# Minibinder variants against a nucleotidyltransferase

The target is a nucleotidyltransferase: MREPQKKVKDILLAIEAIERYQHLSREDYEDNELVQVWFLRHLQIIGEATRTLPQDIRDLAPEVPWSKIIGMRTILVHLYFEIDLDIVWEAVQVDIPNLKPQIVELLTQLGEVAIDE

The starting minibinder is: SERRRRKRELIRALGIDIQAKFQGLMDREDLEELRETIKELRELMESEINKEIVDEYLADVEAALAAQ

However plausible, all structures and binding effects here are computed predictions, not measurements.

## R8E+F22N

Binder Arg8 and Phe22 lie in helix 1, their contacts unknown because the starting design cannot be placed reliably on the target. Would one expect R8E+F22N to bind less well than the start?

No, comparable binding is expected, and the starting design stays. This candidate's placement is also uncertain, so contacts offer no explanation.

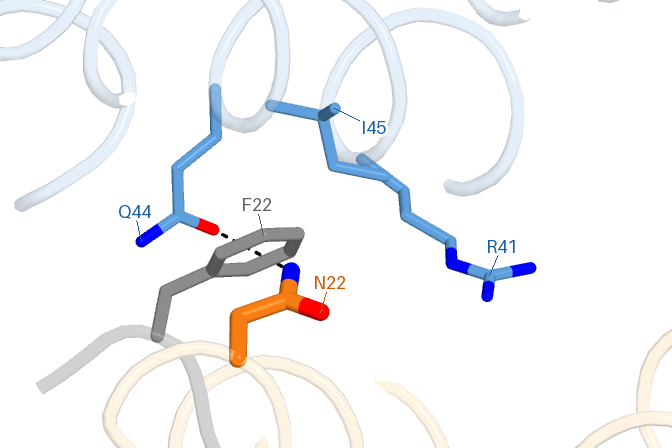
F22N, with the old side chain gray, the new one orange, and target Arg41, Gln44 and Ile45 blue. Here and below, any dashes link polar atoms that lie close in one sampled model; the text goes by what most predictions agree on, which may be fewer bonds.

## F22N+I53A

The same mutation of binder Phe22 now accompanies a shortening of Ile53 in helix 3, whose partners are equally unknown. Does binding survive F22N+I53A intact?

No, it is predicted to weaken, and neither mutation is kept. Losing isoleucine's bulk may matter, but no dependable pose supports that guess.

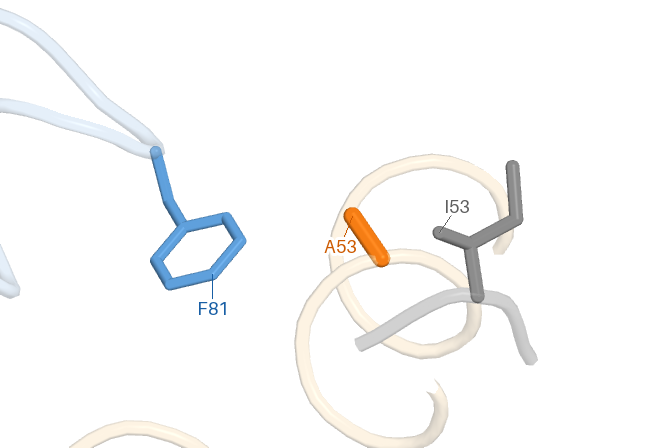
I53A near target Phe81, with the old binder laid onto the new pose.

## G15A+Y57F

Binder Gly15 in helix 1 and Tyr57 in helix 3 have no assignable contacts either. True or false: G15A+Y57F changes binding very little?

False; predicted binding improves greatly, making this the best design so far. Binder Ala15 rests against target Val37 and Phe81, and binder Phe57 against target Val37, Trp38 and Arg41. Alanine probably steadies the helix, while phenylalanine may suit this largely nonpolar patch by having no hydroxyl to bury. Their contributions cannot be separated.

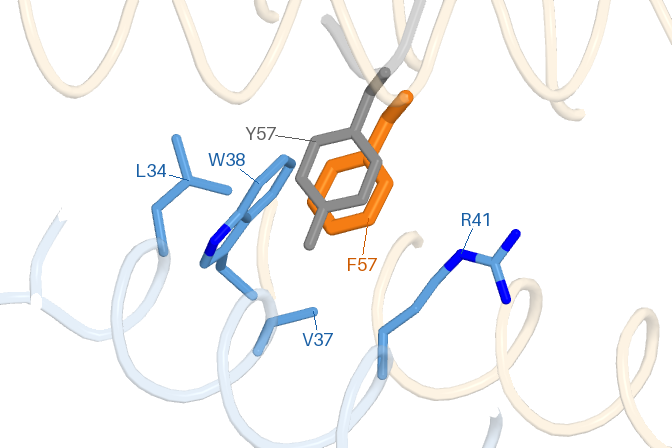
Y57F with target Leu34, Val37, Trp38 and Arg41.

## F22D

In the best design so far, Phe22 of helix 1 lies against target Gln44, Ile45 and Glu48. How does F22D look for binding?

Promising: modelled binding improves, and the mutation is carried forward. Binder Asp22 trades the ring's contacts for a salt bridge to target Arg41. Pairing with that positive charge appears more valuable than covering a partly polar surface.

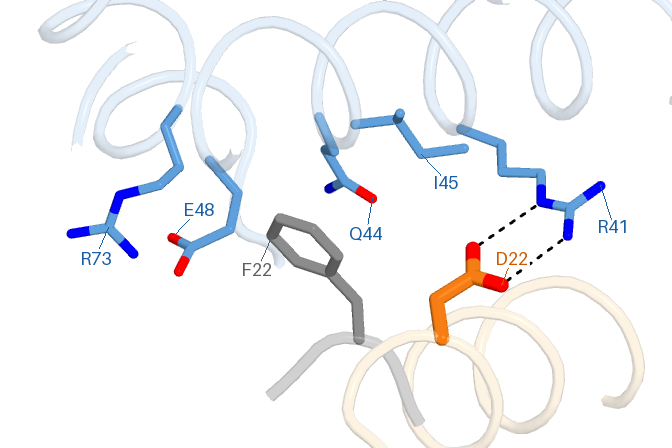
F22D with target Arg41, Gln44, Ile45, Glu48 and Arg73.

## R4E+E56A

Binder Arg4 in helix 1 makes no lasting target contact, whereas Glu56 in helix 3 forms a salt bridge with target Arg20 and touches target Trp38. In which direction does R4E+E56A push binding?

Upward, by prediction, and both mutations are kept. Binder Ala56 gives up the bridge but still meets the tryptophan. Binder Ile11, Arg12 and Ala15 gain contact with target Tyr80, while the arginine loses its bridge to target Glu33. Alanine's helical preference or the altered charges could help seat the binder, though neither mutation is tested alone.

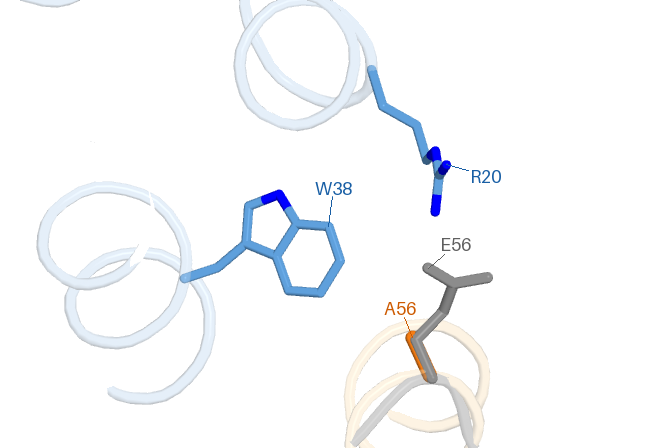
E56A with target Arg20 and Trp38.

## D22Y

Binder Asp22, in helix 1, pairs with target Arg41. Is the D22Y variant expected to bind less well than the best design so far?

Yes, much weaker binding is predicted, so aspartate stays. Binder Tyr22 hydrogen-bonds to target Arg41 and leans on target Ile45, but binder Ile11 and Ile16 lose target Tyr80 and Leu79, respectively. A bulky neutral group seems a poor substitute for a compact charge.

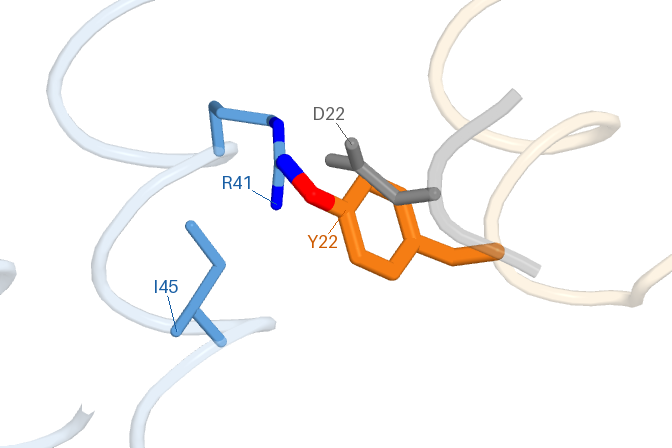
D22Y with target Arg41 and Ile45.

## L41V+E52D

Binder Leu41 in helix 2 grazes target Leu34, and binder Glu52 in helix 3 hydrogen-bonds to target Tyr21. Does binding come through L41V+E52D intact?

No, computed binding weakens, and both are dropped. Binder Val41 has no consistent target contact, and Asp52 only brushes the tyrosine. Binder Gln19 also loses its hydrogen bond to the backbone of target Val77. The shorter side chains may lack the necessary reach, and either could be responsible.

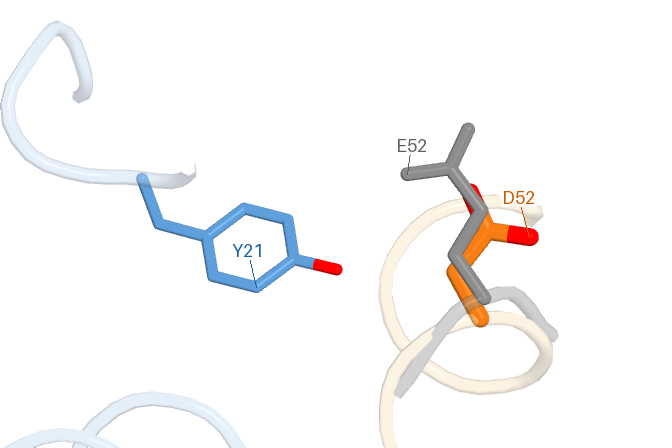
E52D with target Tyr21.

## I18E+N50Y

Binder Ile18 in helix 1 rests on target Arg41, while binder Asn50 in helix 3 hydrogen-bonds to target Asn32 and touches target Leu34. True or false: I18E+N50Y makes little difference to binding?

False; predicted binding deteriorates sharply, and the candidate is set aside. Binder Glu18 adds a salt bridge to the arginine, and Tyr50 keeps the hydrogen bond while packing against target Asn32 and Val35. However, binder Ile11 and Arg12 lose target Tyr80, suggesting that the local gains disturb the wider fit.

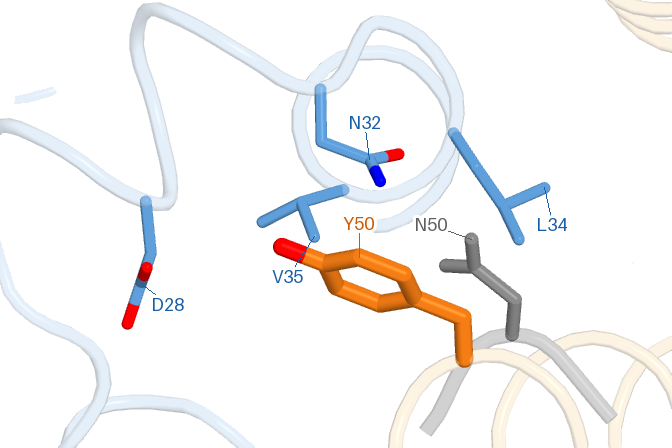
N50Y with target Asp28, Asn32, Leu34 and Val35.

## I53M

Binder Ile53 in helix 3 nestles among target Tyr21, Leu34, Val35 and Trp38. How does I53M look for binding?

Unremarkable, with predicted binding about the same, so isoleucine remains. Methionine reaches the same residues, which suggests that this hydrophobic patch accepts another nonpolar side chain of similar size.

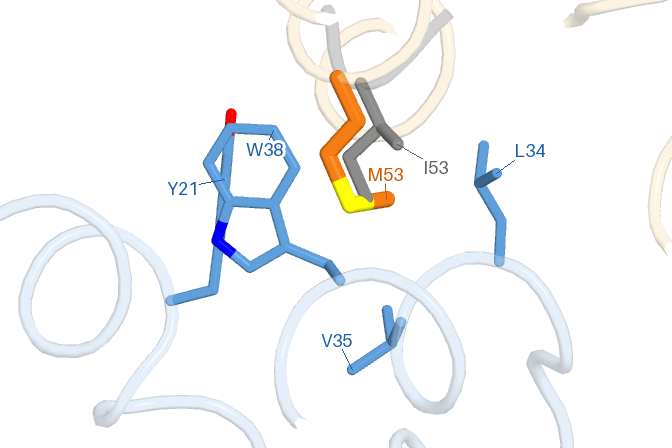
I53M with target Tyr21, Leu34, Val35 and Trp38.

## I11L

Binder Ile11 in helix 1 contacts target Glu33, Leu34 and Tyr80. Which way does I11L push binding?

Downward in the prediction, so it is not adopted. Leucine retains target Glu33 and Leu34 but loses Tyr80, as do binder Arg12 and Ala15. Since the two side chains are isomers, branching probably decides the fit.

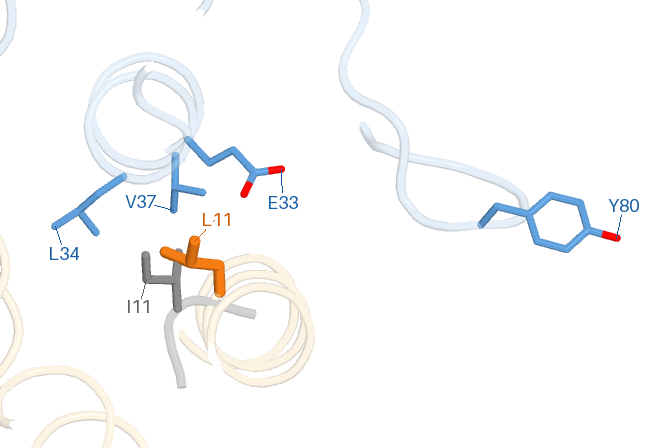
I11L with target Glu33, Leu34, Val37 and Tyr80.

## A15G+D22M

In helix 1, binder Ala15 touches target Val37 and Tyr80, and binder Asp22 bridges to target Arg41. Would one expect A15G+D22M to bind less well than the best design so far?

Yes, far weaker binding is expected, and neither is retained. Binder Gly15 scarcely reaches alanine's partners, and Met22 lies against target Arg41 and Gln44 without pairing charges. Losing the methyl group and the salt bridge could both contribute.

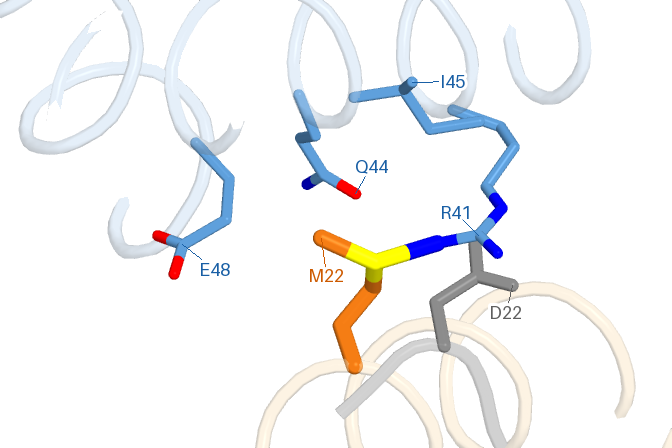
D22M with target Arg41, Gln44, Ile45 and Glu48.

## D22W+I49Y

Aromatic rings replace binder Asp22, the partner of target Arg41, and binder Ile49, which meets target Tyr21 from helix 3. Does binding survive D22W+I49Y intact?

No, it weakens greatly in the model, and both are discarded. Binder Tyr49 still meets target Tyr21, and binder Trp22 spreads over target Arg41, Ile45 and Glu48. The missing salt bridge and helix 1's lost packing against target Tyr80 are likely causes, although I49Y may share responsibility.

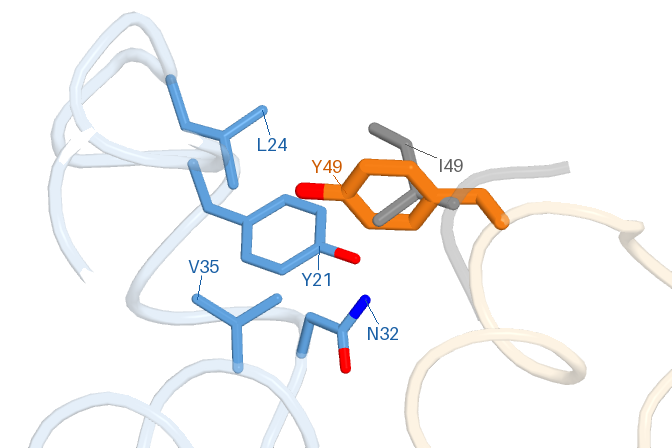
I49Y with target Tyr21, Leu24, Asn32 and Val35.

## D60S

Binder Asp60 in helix 3 also forms a salt bridge with target Arg41. True or false: D60S changes binding very little?

True, according to the prediction, and aspartate stays. Serine hydrogen-bonds to the same arginine, which may suffice while binder Asp22 still supplies a negative charge.

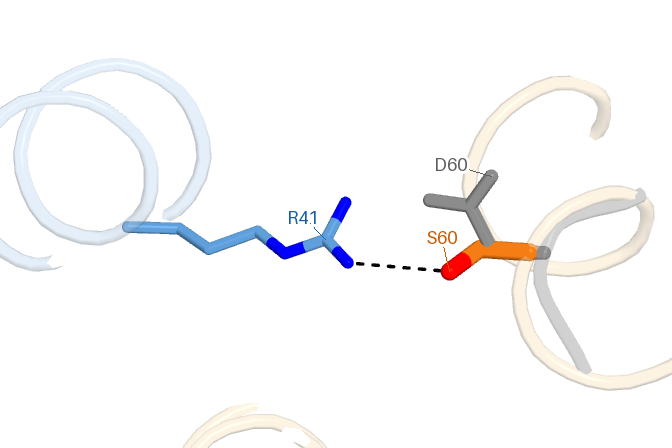
D60S with target Arg41.

## E62D

Binder Glu62 in helix 3 has no persistent partner on the target. How does E62D look for binding?

Unremarkable: computed binding is essentially unchanged, and glutamate is retained. Aspartate finds no partner either, so shortening this side chain probably goes unnoticed at the interface.

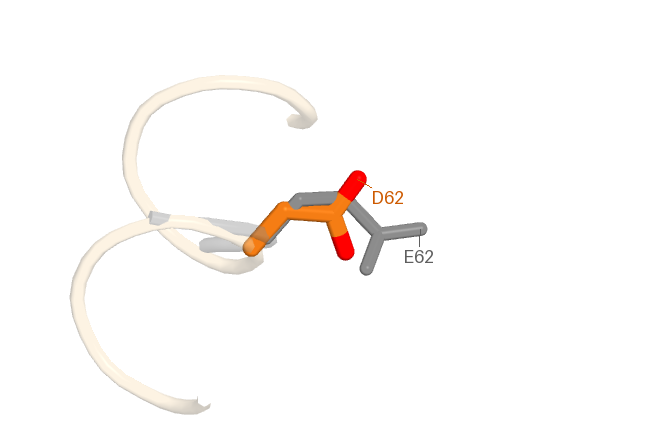
E62D, with no target residue close enough to draw.

## K7E+I18G

In binder helix 1, Lys7 makes no stable target contact, while Ile18 lies against target Arg41. In which direction does K7E+I18G move binding?

Steeply downward, according to the prediction, so neither is kept. Binder Glu7 remains unengaged, Gly18 hardly meets the arginine, and helix 1 loses packing against target Tyr80. Glycine plausibly leaves a gap and loosens the helix, though the charge reversal may also matter.

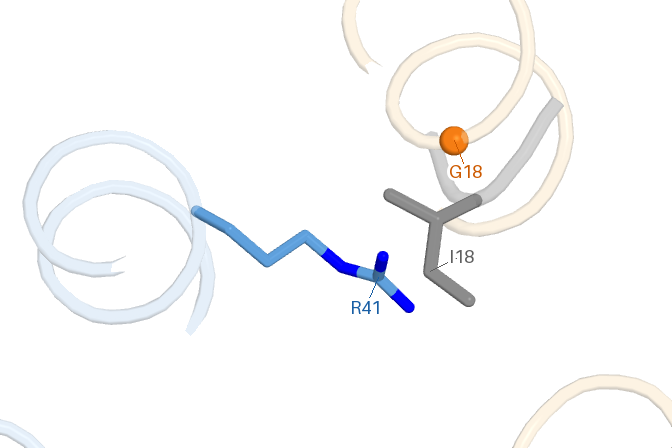
I18G with target Arg41.

## D22M+I53M

Binder Asp22 pairs with target Arg41, and binder Ile53 sits among target Tyr21, Leu34, Val35 and Trp38. Is weaker binding expected from D22M+I53M than from the best design so far?

Yes, a large loss is predicted, and the candidate is dropped. Binder Met53 preserves isoleucine's contacts, but Met22 touches only target Gln44. Because I53M alone makes little difference, D22M and its lost salt bridge are the likely cause.

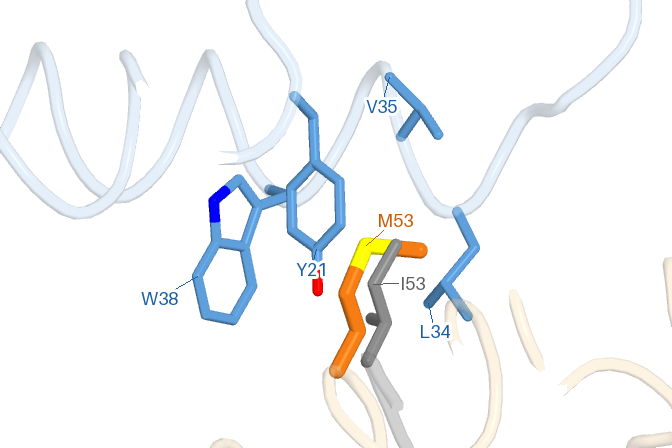
I53M with target Tyr21, Leu34, Val35 and Trp38.

## What does this target want from a binder?

The best design overall carries R4E+G15A+F22D+E56A+Y57F and is predicted to bind far better than the start, with a confidently modelled interface.

Its sequence is: SERERRKRELIRALAIDIQAKDQGLMDREDLEELRETIKELRELMESEINKEIVDAFLADVEAALAAQ

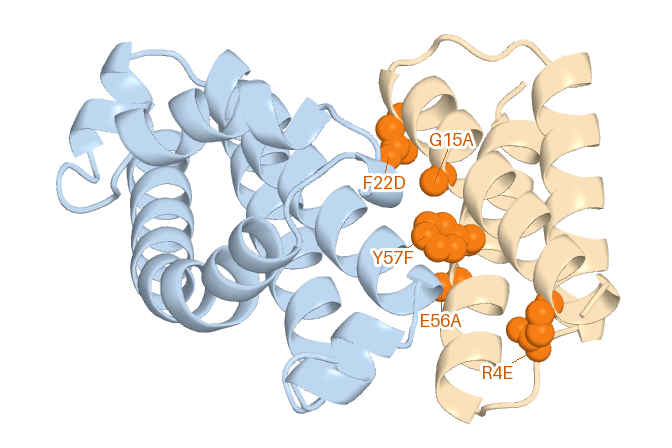
The final complex, with the target pale blue, the binder pale orange, and side chains that differ from the start as orange spheres.

The predictions favor a compact negative charge at binder position 22, facing target Arg41. Binder Ile18 and Phe57 pack against that arginine, while position 60 accepts aspartate or serine.

They also favor well-fitted nonpolar side chains: binder Ile11 and Ala15 against target Tyr80, Ala56 and Phe57 against target Trp38, and isoleucine or methionine at binder position 53. Binder Gln19, Asn50 and Glu52 add hydrogen bonds to the target's Val77 backbone, Asn32 and Tyr21, respectively.

The predictions argue against bulky neutral residues at binder position 22 and leucine at 11. Evidence from paired mutations also discourages glycine at 15 or 18, alanine at 53, L41V+E52D and I18E+N50Y. Many candidates with weaker predicted binding lose contact with target Tyr80, so an added hydrogen bond or salt bridge seems worthwhile only if the surrounding packing holds.